# Design review: a minibinder for a Paracoccus extensin-like protein

Target sequence: MPPALAQAEFAVCRLALHALGVRFQPQPPIASDTDPACGIVRPVLLTDLGAGVAVDGAPVTTCQTALRLALWLRREVAPAAAALPGAPRVERIATGPGYQCRERVGDGSAKLSEHATGAAIDITGFGFSDGSRIDIASREAEGSMAEAFQKAVRHGACLYFTTVLGPGSNAAHDTHLHFDSAARKGGWRICE

Starting binder sequence: DRDRDFDSSRFERILDRLVDIAKRFPELRHQVADVLRLLFLENPDLSDDAYERLRELAIEVLS

The target was an extensin-like C-terminal domain-containing protein from Paracoccus, possibly a single domain of it. The site ran along a largely nonpolar target helix, from Ala4 to Leu20, and extended to nearby Leu71, Arg74 and Arg75. The 63-residue binder faced it with its first two helices and the loop between them.

All structures and outcomes were computed rather than measured, with each effect judged by comparing predicted interfaces. Every step was made on the current lead, initially the starting binder, and compared with it.

## The connecting loop and its flanking helices

Step 1 combined Arg17Leu and Leu28Glu, and the modelled interaction became far weaker. Binder Arg17 had rested against target Leu15, while binder Leu28 had covered target Leu5, Ala8 and Glu9. The variant could not be placed reliably, so its contacts are unknown. A carboxylate on that mostly nonpolar patch, beside target Glu9, was a plausible cause, although it was not tested alone. Both changes were dropped.

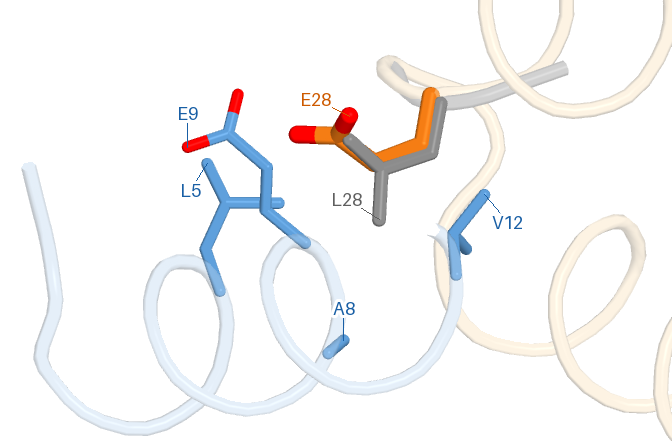
Leu28Glu laid onto the earlier pose, with the old side chain gray, the new one orange, and target Leu5, Ala8, Glu9 and Val12 blue. Dashes in these pictures mark polar contacts in a single prediction; the text follows the consensus of the predictions, so the two can differ.

Arg17Ser, Val35Ala and Glu42Asp, in step 2, weakened the modelled interaction and were also discarded. Binder Ser17 still met target Leu15, but Ala35 only grazed target Val12 and Ala16, where valine had sat firmly against Ala16. Binder Asp42 kept target Leu20 but lost the salt bridge to Arg74, and binder Glu27 left target Leu5. The shorter side chains at 35 and 42 probably lacked the necessary reach.

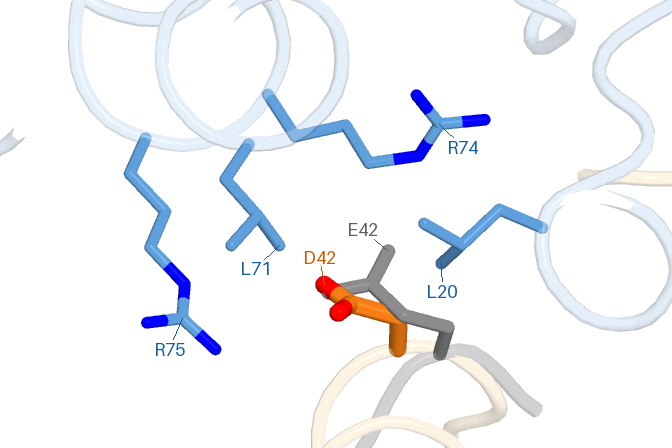
Glu42Asp with target Leu20, Leu71, Arg74 and Arg75.

Step 3 introduced Phe25His, Leu38Ile and Glu56Arg; the modelled interaction grew stronger, and all three entered the current lead. Binder His25 kept target Leu5 and Ala8 but gave up Ala4, Ile38 lay against target Leu71 as leucine had, and position 56 had no lasting contact before or after. Elsewhere, binder Leu39 gained target Leu20, and binder Glu42 traded its salt bridge with target Arg74 for packing against Arg75. The second helix may have settled more snugly, but no single change could be credited.

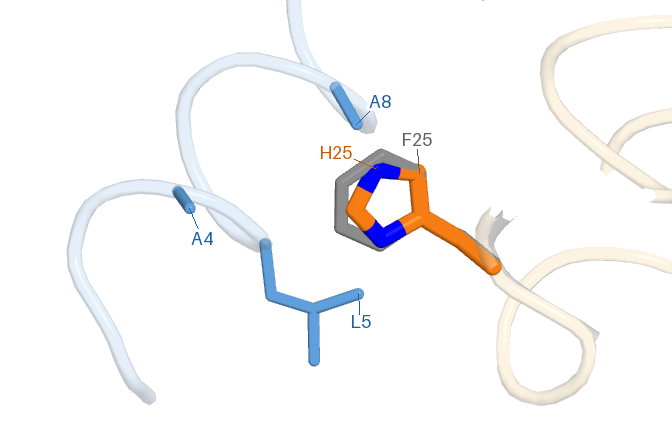
Phe25His with target Ala4, Leu5 and Ala8.

With Arg4His and Glu27Ala, step 4 left the modelled interaction about the same, and neither was kept. Binder position 4 did not engage the target in either form. Binder Ala27 touched target Leu5 as glutamate had, suggesting that this contact did not need a charge.

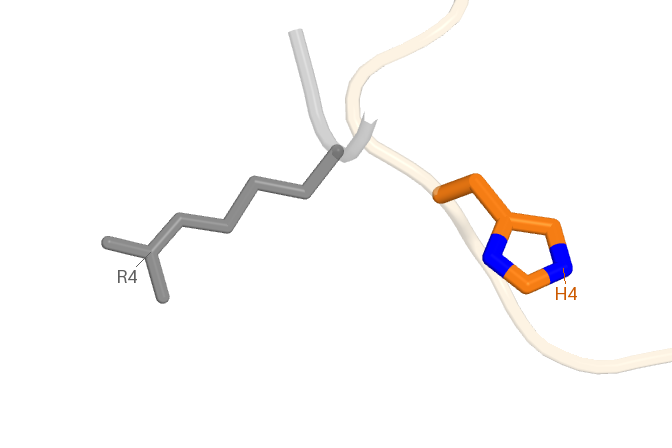
Arg4His, with no target residue near enough to draw.

## Along the target helix, from Glu9 to Leu20

Step 5 paired Gln31Met with Asn43Val and made the modelled interaction far stronger, so both were carried forward. Binder Gln31 had hydrogen-bonded to target Glu9. Methionine gave up that bond but lay across target Glu9, Val12 and Cys13. Binder position 43 remained marginal, brushing target Ala19 and now Leu20. Meanwhile, target Leu20 passed from binder Glu42 to Ile38, and binder Arg17 came near the similarly charged target Arg14. The flexible, nonpolar methionine covering more of the helix was the likeliest explanation, though its effect was not separated from the valine's.

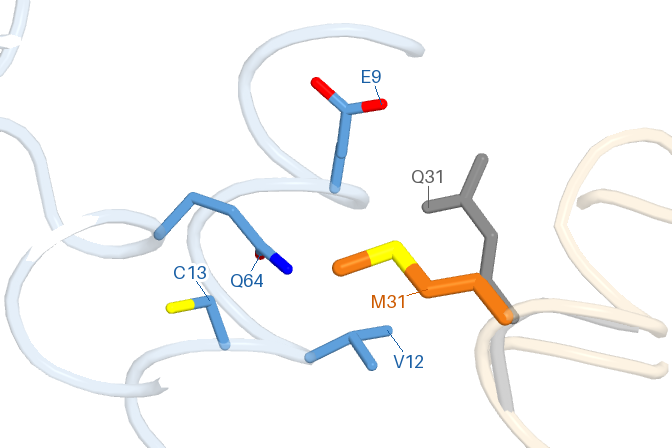
Gln31Met with target Glu9, Val12, Cys13 and Gln64.

Arg4His and Arg17Gln followed in step 6, with no appreciable shift in the modelled interaction, and the current lead stood. Binder His4 made no stable contact. Binder Gln17 stayed against target Leu15 while removing the positive charge near target Arg14, so that apparent repulsion probably cost little.

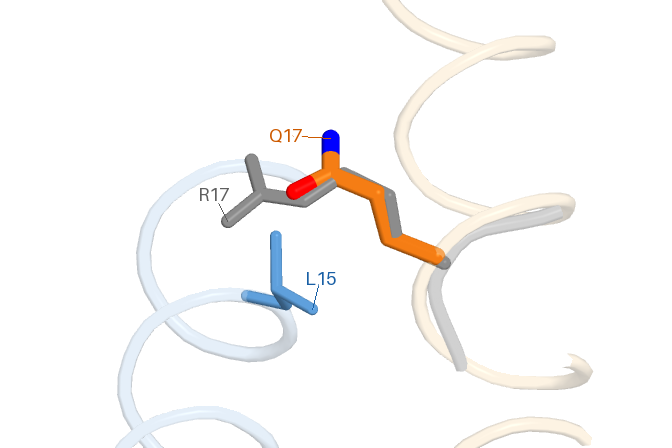
Arg17Gln with target Leu15.

## The binder's N-terminal loop and first helix

In step 7, Phe6Leu and Asp45Gly left the modelled interaction essentially level and were not retained. Neither original loop residue had held a lasting contact. Binder Leu6 only skimmed target Ala19, and Gly45 remained uninvolved, consistent with both lying outside the core of the interface.

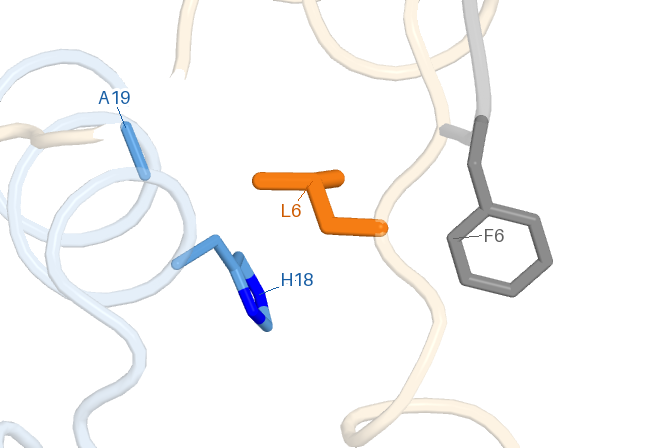
Phe6Leu with target His18 and Ala19, the old binder laid onto the new pose.

Step 8 made Arg10Lys and Phe11Tyr, which weakened the modelled interaction greatly and were rejected. Binder Arg10 had lightly touched target His18, and binder Phe11 had sat against target Ala19; both contacts disappeared. Tyrosine's added hydroxyl may have been hard to accommodate against a nonpolar alanine, although the lysine could also have contributed.

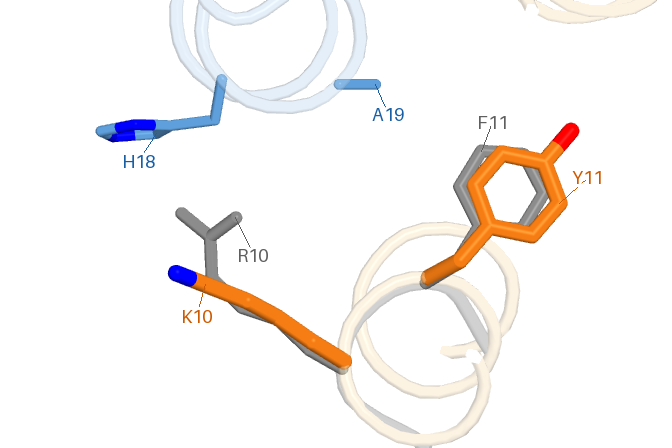
Phe11Tyr and Arg10Lys with target His18 and Ala19.

Asp1Met and Arg4His, in step 9, made little difference to the modelled interaction and were left out. Neither binder position engaged the target consistently before or after, which probably explained why their charges hardly mattered.

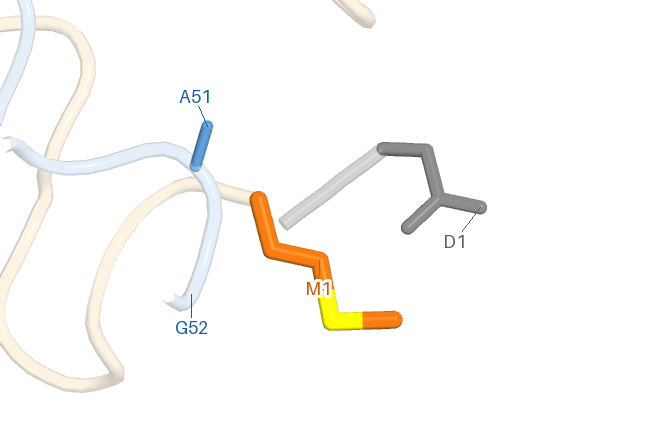
Asp1Met with target Ala51 and Gly52, the old binder laid onto the new pose.

Step 10 brought Asp1Met, Arg4His and Arg17Gln together, and the modelled interaction again held steady. The binder's terminal residues stayed uninvolved, while Gln17 kept target Leu15 without the like-charge pairing with Arg14. Combining these changes revealed no hidden benefit, and the current lead remained.

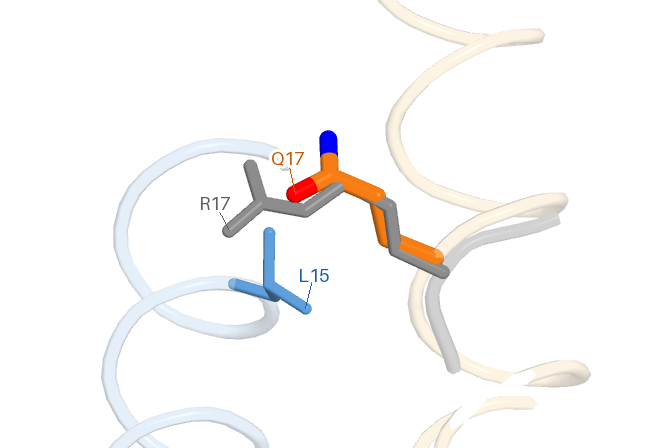
Arg17Gln beside target Leu15.

## The nonpolar face and the arginine edge

Step 11 tried Ile14Val, Leu28Glu and Met31Leu, giving a far weaker modelled interaction; none was kept. Binder Ile14 had spanned target Leu15, His18 and Ala19, while binder Leu28 and Met31 had covered the stretch from target Leu5 to Cys13. No trustworthy placement emerged for the variant. The echo of step 1 cast suspicion on Glu28, but reduced reach at 14 and 31 could have added to the loss.

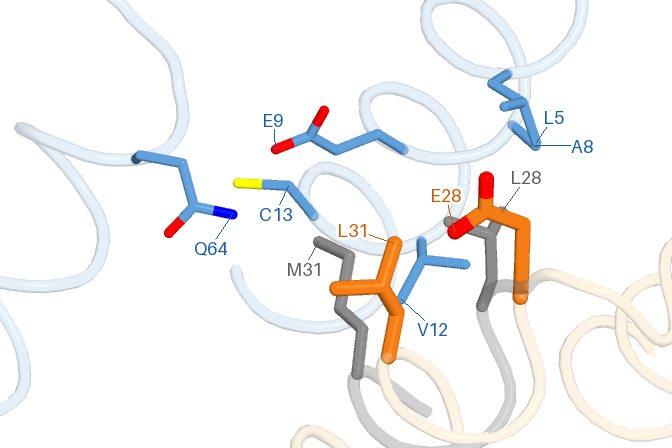
Met31Leu and Leu28Glu with target Leu5, Ala8, Glu9, Val12 and Cys13.

After Ile21Val, Leu41Lys and Glu42Asp in step 12, the modelled interaction was weaker, and the variant was set aside. Binder Val21 kept target Val12 but lost Ala11. Binder Leu41 had scarcely reached target Arg75, whereas lysine lay against it, bringing like charges together. Binder Asp42 retained contact with target Arg74 and the salt bridge that Glu42 by then made with Arg75, but no longer packed against the latter. Binder Arg17 also left the vicinity of target Arg14. Thinner packing and the new repulsion were both plausible causes.

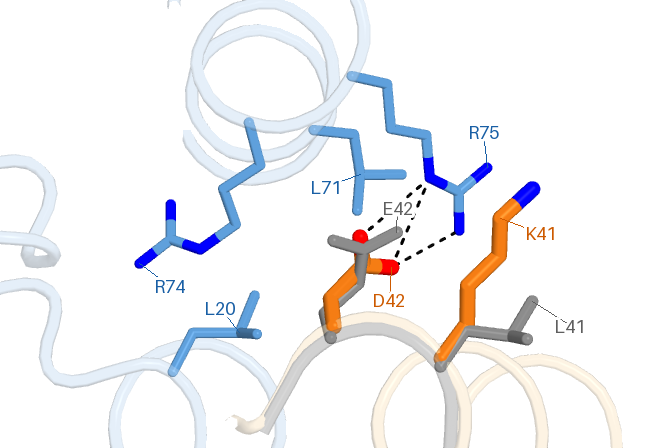
Glu42Asp and Leu41Lys with target Leu20, Leu71, Arg74 and Arg75.

Phe11Met and Ile38Glu, in step 13, sharply weakened the modelled interaction and were abandoned. Binder Met11 still met target Ala19. Binder Glu38 kept target Leu71 and formed a salt bridge with Arg75, but lost Leu20. The binder shifted as a whole, and its Arg17 drew away from target Arg14. The new ion pair may not have repaid the cost of placing a charge among leucines, though losing the ring at 11 could also have mattered.

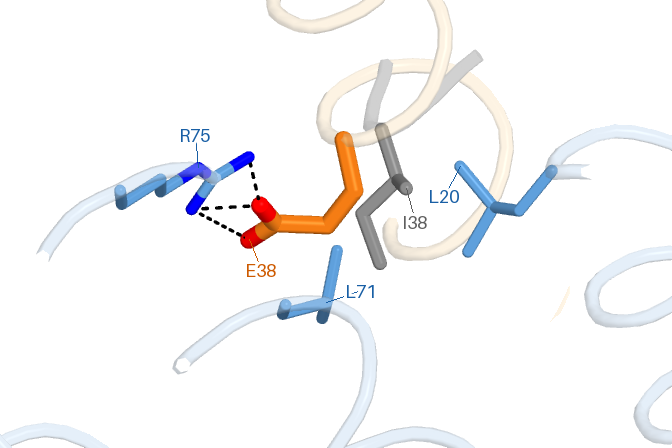
Ile38Glu with target Leu20, Leu71 and Arg75.

Step 14 combined Ile14Phe, Arg17His and Val35Asp, and the modelled interaction became much weaker, leaving the current lead in place. Binder Ile14 and Arg17 had shared target Leu15, and binder Val35 had covered target Val12 and Ala16. The variant's position was too uncertain to reveal new contacts. A buried charge at 35 or crowding at 14 could each have disrupted the fit.

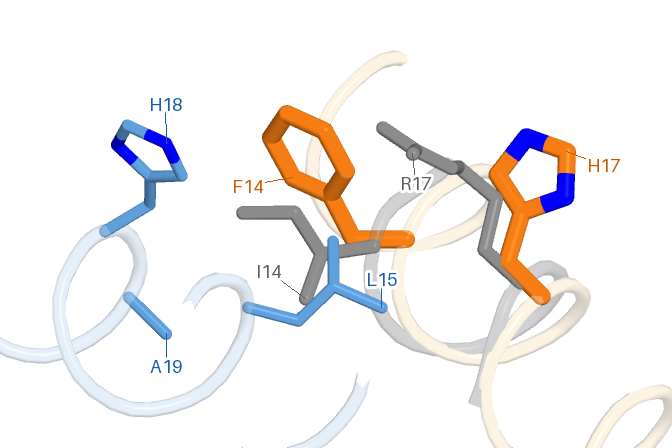
Ile14Phe and Arg17His laid onto the earlier pose, with target Leu15, His18 and Ala19.

With Leu28Trp and Leu41Asp, step 15 produced a far weaker modelled interaction, and neither change was adopted. Binder Leu28 had fitted among target Leu5, Ala8 and Glu9, whereas Leu41 had only brushed target Arg75. The complex had no dependable arrangement. Tryptophan may have been too bulky for the leucine's place, although an effect of the aspartate could not be excluded.

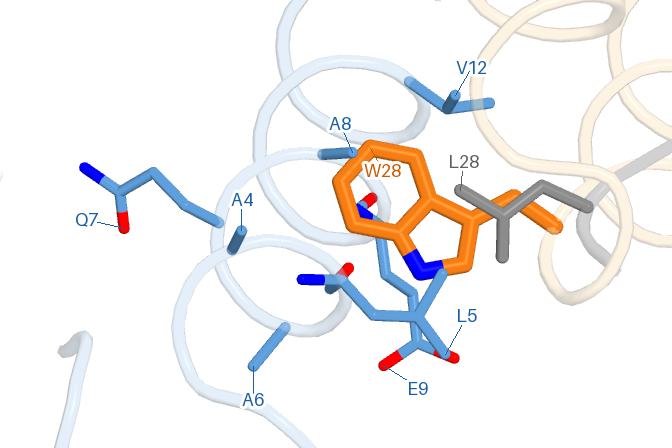
Leu28Trp laid onto the earlier pose, with target residues including Leu5, Ala8, Glu9 and Val12.

## The whole interface

The best design came from step 5 and carried Phe25His, Gln31Met, Leu38Ile, Asn43Val and Glu56Arg. Its modelled interaction was far stronger than the starting binder's, and its interface was predicted with confidence.

Final binder sequence: DRDRDFDSSRFERILDRLVDIAKRHPELRHMVADVLRILFLEVPDLSDDAYERLRRLAIEVLS

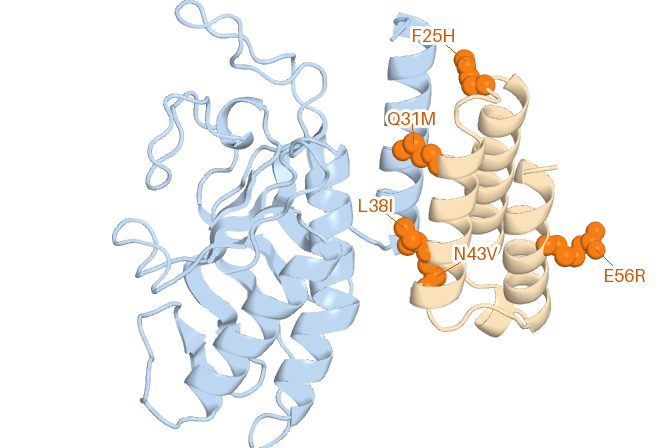
The final complex, with the target pale blue, the binder pale orange and side chains that differ from the start as orange spheres.

The predictions favored continuous nonpolar cover of the target helix. On the binder's first helix, this came from Phe11, Ile14, Leu18 and Ile21. Binder Leu28 covered target Leu5 and Ala8, and the long, flexible Met31 reached target Val12 and Cys13. The aliphatic Val32, Val35, Ile38 and Leu39 continued the binder's surface toward target Leu20 and Leu71. At the edge, designs with glutamate at 42, facing target Arg74 and Arg75, fared better than those with aspartate. Binder positions 1, 4, 6, 27 and 45 tolerated the changes tried, and 17 accepted glutamine.

The predictions disfavored variants with acids at binder positions 28, 35 or 38, large rings at 14 or 28, shorter side chains at 14, 21 or 35, lysine at 41, or a replacement for Phe11. Each of these came with other changes, so the individual cautions remain inferences. Overall, the models preferred close-fitting hydrophobic side chains through the middle of the site, with a complementary acid at its arginine edge.